Interviewer: The target is an acetyltransferase from Hymenobacter, possibly one domain of it: MNIVIYGTGTQAELAYYFLAQDTEHEVVAFCVDAAYIDPHKPTLFHLPIISVEDLPSLFPPLAYQVHIALGHNLRRAQAFSLIKTFGYTCFTYIGSRALTWPNVVIGENVFIDPSTELHPFVQIGDNSIIGGTQIGHHARVGSNIMATSCLVGAKCTIGDGTYLGLNCVIREGVTIGKNNLIGACAYIDHDTEDDAVYSGPKSTKRAVPSSRVSFFNV

The starting minibinder is: SSIQDELRKELEEAGGDPEEGYNIIFRYAMRIASEQKDKEKARQVFKIHPDIAAKFRKMENASEEERKELLAEIAEDQKRAAEILFQ

This is the structural model for those sequences.
């Protein structure tokens, strides 16, 4: 399959690398909004960067698919809506080393990195980025999600647009509302409302230098 | 003078530099698509670009001998792309 990546940031570089190294698919171009075209930087990985307005005429939907690699959930959702109006199938990347099962259901434009584990009966909506995350059996993960190296308990529901931060844990059976920001190392053991923010604990710097502390006593 | 004349001059000024030649060909493919309304030439050039990108990627860990071969192949690919634009 010939793929155009929407985006030129770090998520786009990561998607390019995994598609090039881990699949038989070929990335042929990048696209961005016209406002982000930089005539002094016309290429990425020696591939053209074109405006999204030129995309349907240069890379027709019948011959090409798009993968939208924008890290920000709202911007990715807006891009997904636009690209679907052009008639594209939005390519889902599932790492060849990721744990998955035949009865896992995954939408369009989902990025599942190689270190992710999806247990049986998991459902994942469209346009989500799932990296280094374990998702327990029967969990229902919505659309426009970003999950970053976290643990989602079995039978959880994760509302659309939610960000799951590094090393957070969602207790079995919990319903997370829409557009939550769940911070790094947060433990959530109850249902949350839409638009909620949960911060995890932060460490305090100690006054002693590391040379004076045995690693057995940290 | 034509877009093609400008392309020829820029490629000559690049002196065979692979990165510069690649960027020039891309810019002129886009100019021909927009200014001459010839998107088919741009589409044909963009079928060559992934092969060039793959060869640049291979050079990252290539021996000196392999690099010479890859650079020669890139030059041939760029020549094919330029010939499409010169038509």

Where do they meet?

Designer: Binder helices 2 and 3 cover the target's P42 to I50 stretch and its nearby L58 and F59, with Y16, E26 and S57 around the edge. Nothing here is measured in a lab: structures and outcomes alike are computed. Each trial is compared with the reference, the best design so far.

Interviewer: Is A75K likely to gain or lose affinity?

Designer: Likely neither, so the reference stays. Position 75 is on binder helix 4, and neither alanine nor lysine keeps contact with the target.

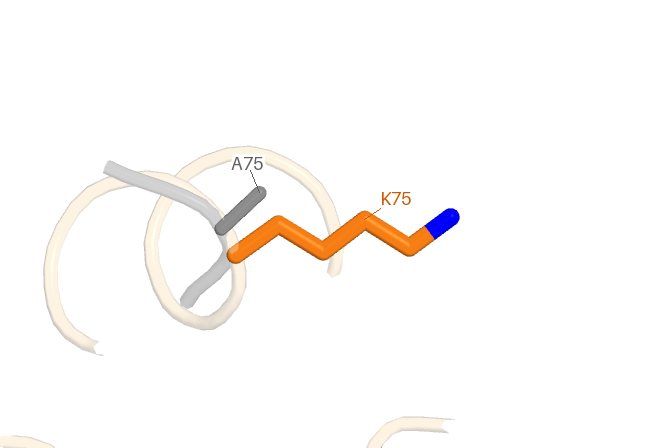
Binder substitution A75K, with no target residue near enough to draw; close-ups show old side chains in gray, new ones in orange and target residues in blue. Throughout, dashed lines are the polar contacts of just the one model drawn; a bond that most other predictions lack is treated as absent in the text.

Interviewer: Does S34K/H49Y make the binder stickier?

Designer: Yes, it is predicted to be stickier and becomes the reference. On helix 2, K34 grazes target D54, where serine had no lasting contact. On helix 3, histidine only brushed target H46, L47 and P48, while Y49 rests against P48. Aromatic rings pair well with proline, but neither substitution can be credited separately.

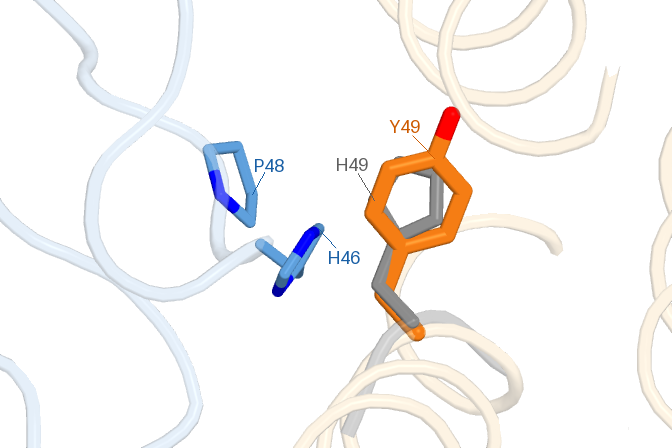
H49Y with target H46 and P48.

Interviewer: What happens to binding with E83D?

Designer: Predicted binding stays put, and we keep E83. This helix 4 position engages no target residue with either acidic side chain.

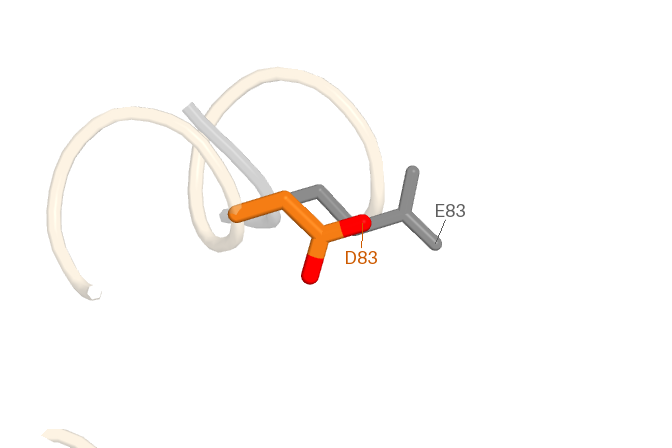
E83D, with no target residue near enough to draw.

Interviewer: Where does F46L stand relative to the reference?

Designer: Ahead in predicted binding, so it carries forward. Leucine on helix 3 meets the same target residues as phenylalanine: P48, L58 and F59. A smaller hydrophobic side chain may fit this patch more comfortably. The contacts alone don't explain the gain, since binder E19, F26 and P50 lose their links to target H46, P42 and E26, respectively.

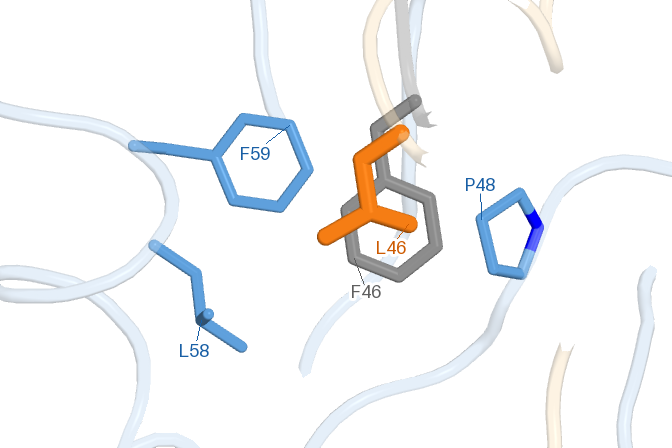
F46L with target P48, L58 and F59.

Interviewer: Pick the word for R27T's binding: stronger or weaker?

Designer: Weaker, the prediction says, so R27 stays. Neither residue at this helix 2 position holds onto the target. Binder E19 and F26 even recover their contacts with target H46 and P42, leaving the decline unexplained.

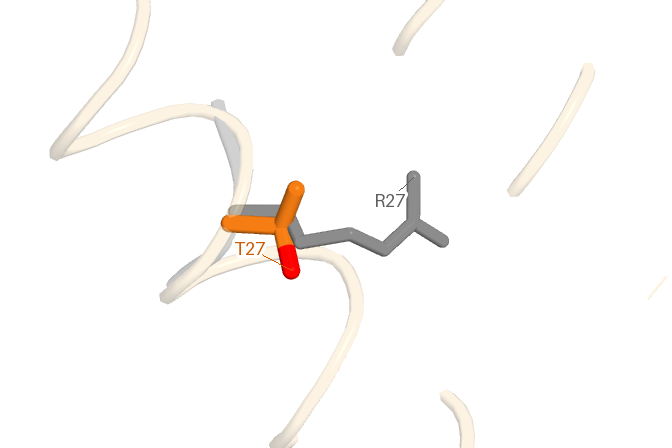
R27T, with no target residue near enough to draw.

Interviewer: Does A53I undermine what the reference does well?

Designer: Yes, predicted binding falls sharply, and we drop it. Alanine on helix 3 nestles against target H46 and L47. With isoleucine, the binder has no reliable placement, which suggests there is little room beyond a methyl group.

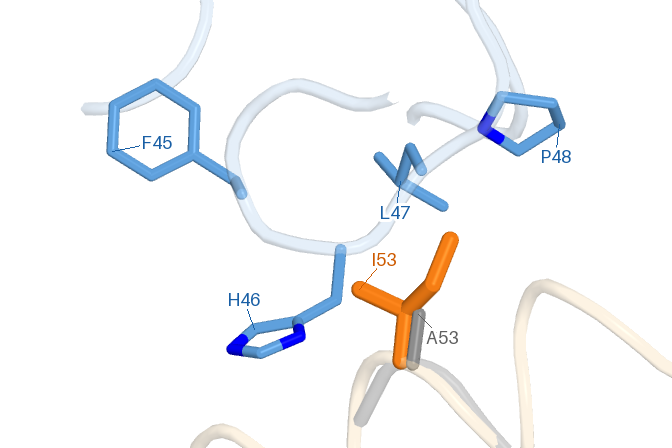
A53I laid onto the earlier design's pose, with target F45, H46, L47 and P48.

Interviewer: Is F26Y likely to gain or lose affinity?

Designer: Likely to lose a great deal, so F26 stays. Phenylalanine on helix 2 lies against target P48 and I50. Tyrosine keeps both, adds P42 and hydrogen bonds to the target's I49 backbone, while binder R57 loses its packing against target Y16. Those changes don't readily explain so large a drop.

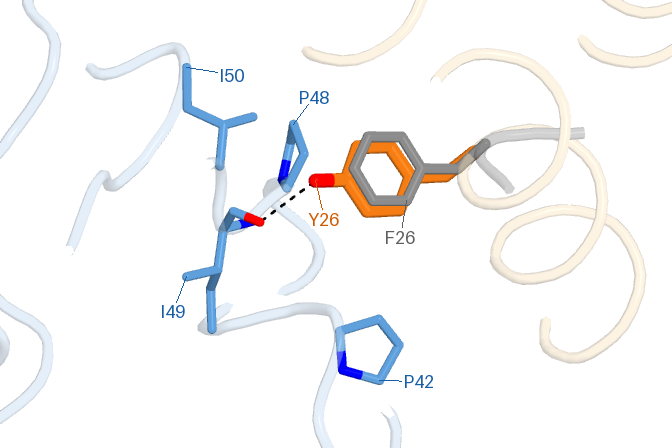
F26Y with target P42, P48, I49 and I50.

Interviewer: Would F26Y/A53K be stickier than the reference?

Designer: No, it is predicted to be much less sticky, and neither is kept. No dependable pose emerges to replace F26's contacts with target P48 and I50, or A53's with H46 and L47. Lysine may crowd the site, but F26Y alone already does badly, so the blame can't be divided.

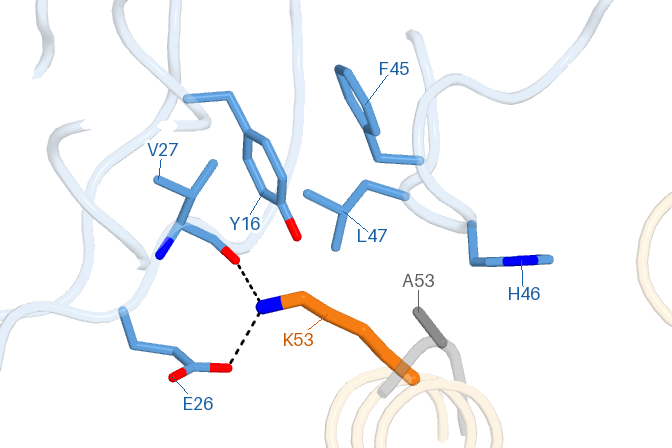
A53K with target Y16, E26, V27, F45, H46 and L47.

Interviewer: What happens to binding with A53R alone?

Designer: Predicted binding decreases steeply, so alanine stays. Its close fit against target H46 and L47 again gives way to an uncertain pose. Hydrophobic and charged replacements both fare badly, which points to size as the problem.

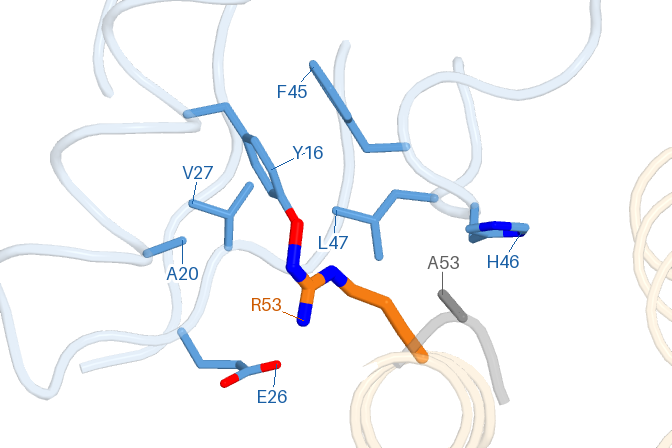
A53R with target Y16, A20, E26, V27, F45, H46 and L47.

Interviewer: Where does Y22V stand?

Designer: It is predicted to be ahead and becomes the reference. Tyrosine on helix 2 pressed against target T43 and H46 and hydrogen bonded to the H46 backbone; valine only skims those residues. However, binder E19 now packs against and hydrogen bonds to H46, and binder N23 bonds to T43. Removing the ring may let these neighbors settle onto the target's loop.

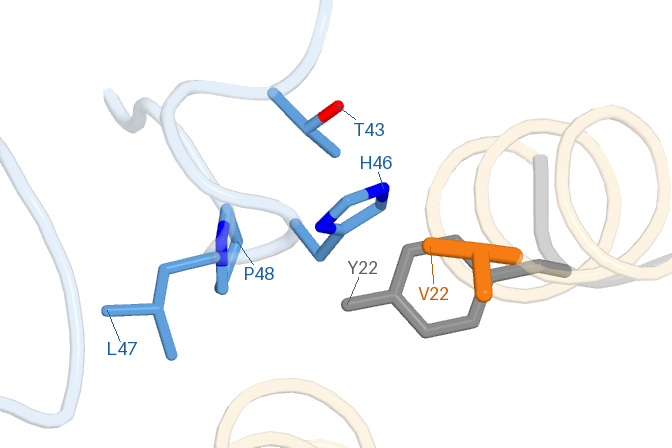
Y22V with target T43, H46, L47 and P48.

Interviewer: With V22 in place, is R27T stronger or weaker?

Designer: Stronger in this prediction, and it carries forward. Arginine had no stable contact, whereas threonine lightly touches target P42, and binder V22 now packs against target T43. The same substitution hurt alongside Y22, so its value seems to depend on that neighbor.

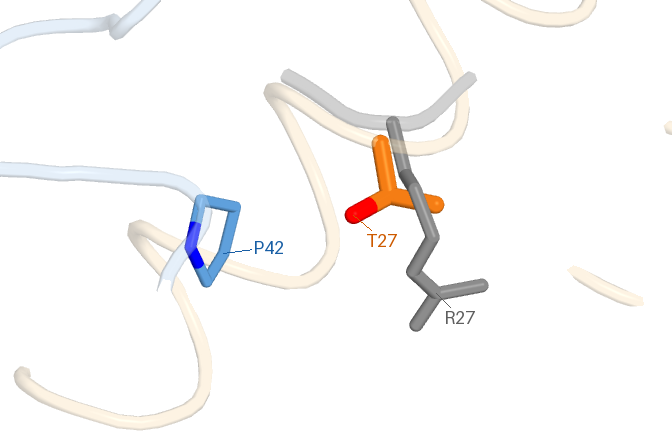
R27T with target P42.

Interviewer: Does A42L undermine the reference?

Designer: No, it is predicted to build on it, and we keep it. Alanine on helix 3 hardly reached target L58; leucine packs against it, plausibly improving the hydrophobic fit. Binder K39 gains a salt bridge with target D54 and shifts its packing from S57 to L58, while binder M30 and R43 stop packing against L58.

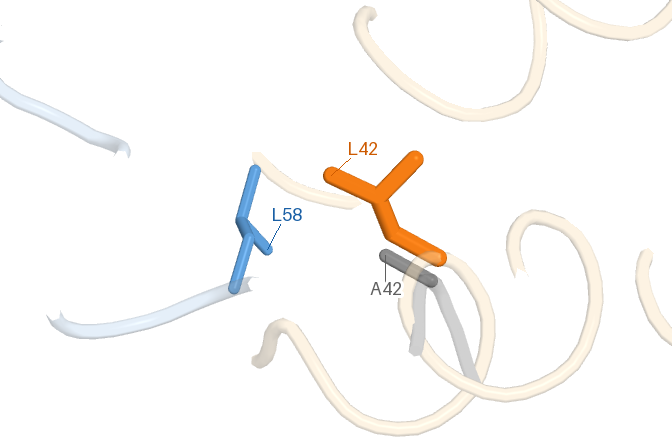
A42L with target L58.

Interviewer: On this reference, is F26Y likely to gain or lose affinity?

Designer: Likely neither, so F26 remains. Both rings contact target P42, P48 and I49. Tyrosine gives up I50 and again bonds to the I49 backbone, while binder Y49 loses target L47. The earlier penalty evidently depends on context, but the extra hydrogen bond brings no net gain in either setting.

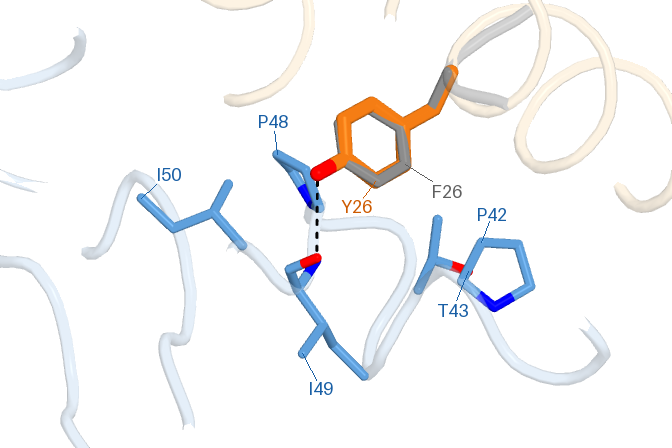
F26Y with target P42, T43, P48, I49 and I50.

Interviewer: Does F56L make it stickier?

Designer: No, far less sticky by prediction, so we discard it. Leucine on helix 3 still meets target H46, as phenylalanine did. But binder E19 loses its hydrogen bond to H46, and binder V22 and Y49 lose target T43 and L47. The aromatic ring may steady the binder against this whole loop.

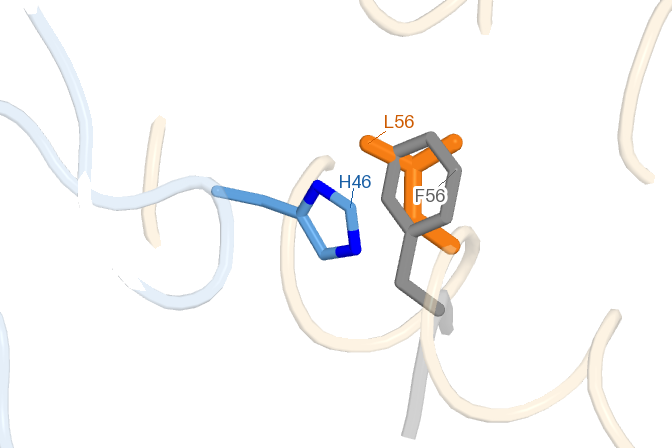
F56L with target H46.

Interviewer: What happens with M30K?

Designer: Binding is expected to stay put, and M30 remains. Methionine on helix 2 only grazes target D54. Lysine could in principle pair with that acid, but forms no lasting contact.

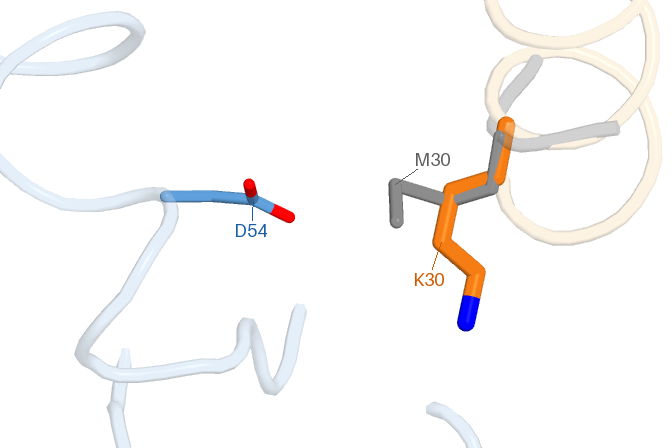
M30K with target D54.

Interviewer: Where does F56R stand?

Designer: Far behind in predicted binding, so F56 stays. Arginine also lies against target H46, but binder A53 loses its packing there. As with leucine, touching the histidine seems insufficient without phenylalanine's ring.

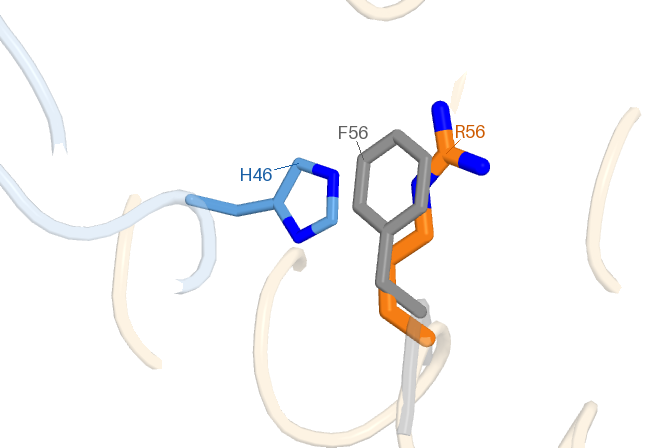
F56R with target H46.

Interviewer: Which design is best overall?

Designer: The one carrying Y22V/R27T/S34K/A42L/F46L/H49Y, predicted to bind far better than the start, with a confidently modelled interface: SSIQDELRKELEEAGGDPEEGVNIIFTYAMRIAKEQKDKEKLRQVLKIYPDIAAKFRKMENASEEERKELLAEIAEDQKRAAEILFQ

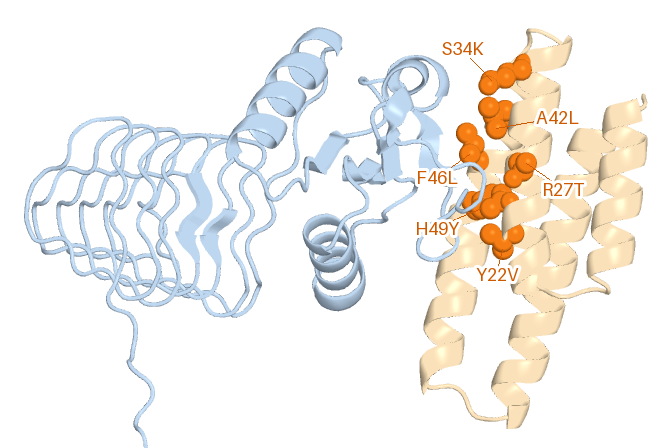
The whole final complex, with the target pale blue, the binder pale orange and side chains that differ from the start as orange spheres.

Interviewer: What does this target want from a binder?

Designer: The predictions favor a close fit around target H46, with tiny A53 and aromatic F56 on the binder. A compact V22, paired with T27, accompanies hydrogen bonds from binder E19 and N23 to target H46 and T43. Binder leucines at 42 and 46 cover target L58, while binder F26 and Y49 flank target P48, though Y49's benefit is not isolated.

At the edge, binder K39 pairs with target D54, and binder R43 and R57 hydrogen bond to target S57 and Y16; these positions go unvaried. The predictions argue against enlarging position 53, losing the ring at 56 or counting on a hydroxyl at 26, and show no benefit from the substitutions tried at 30, 75 and 83.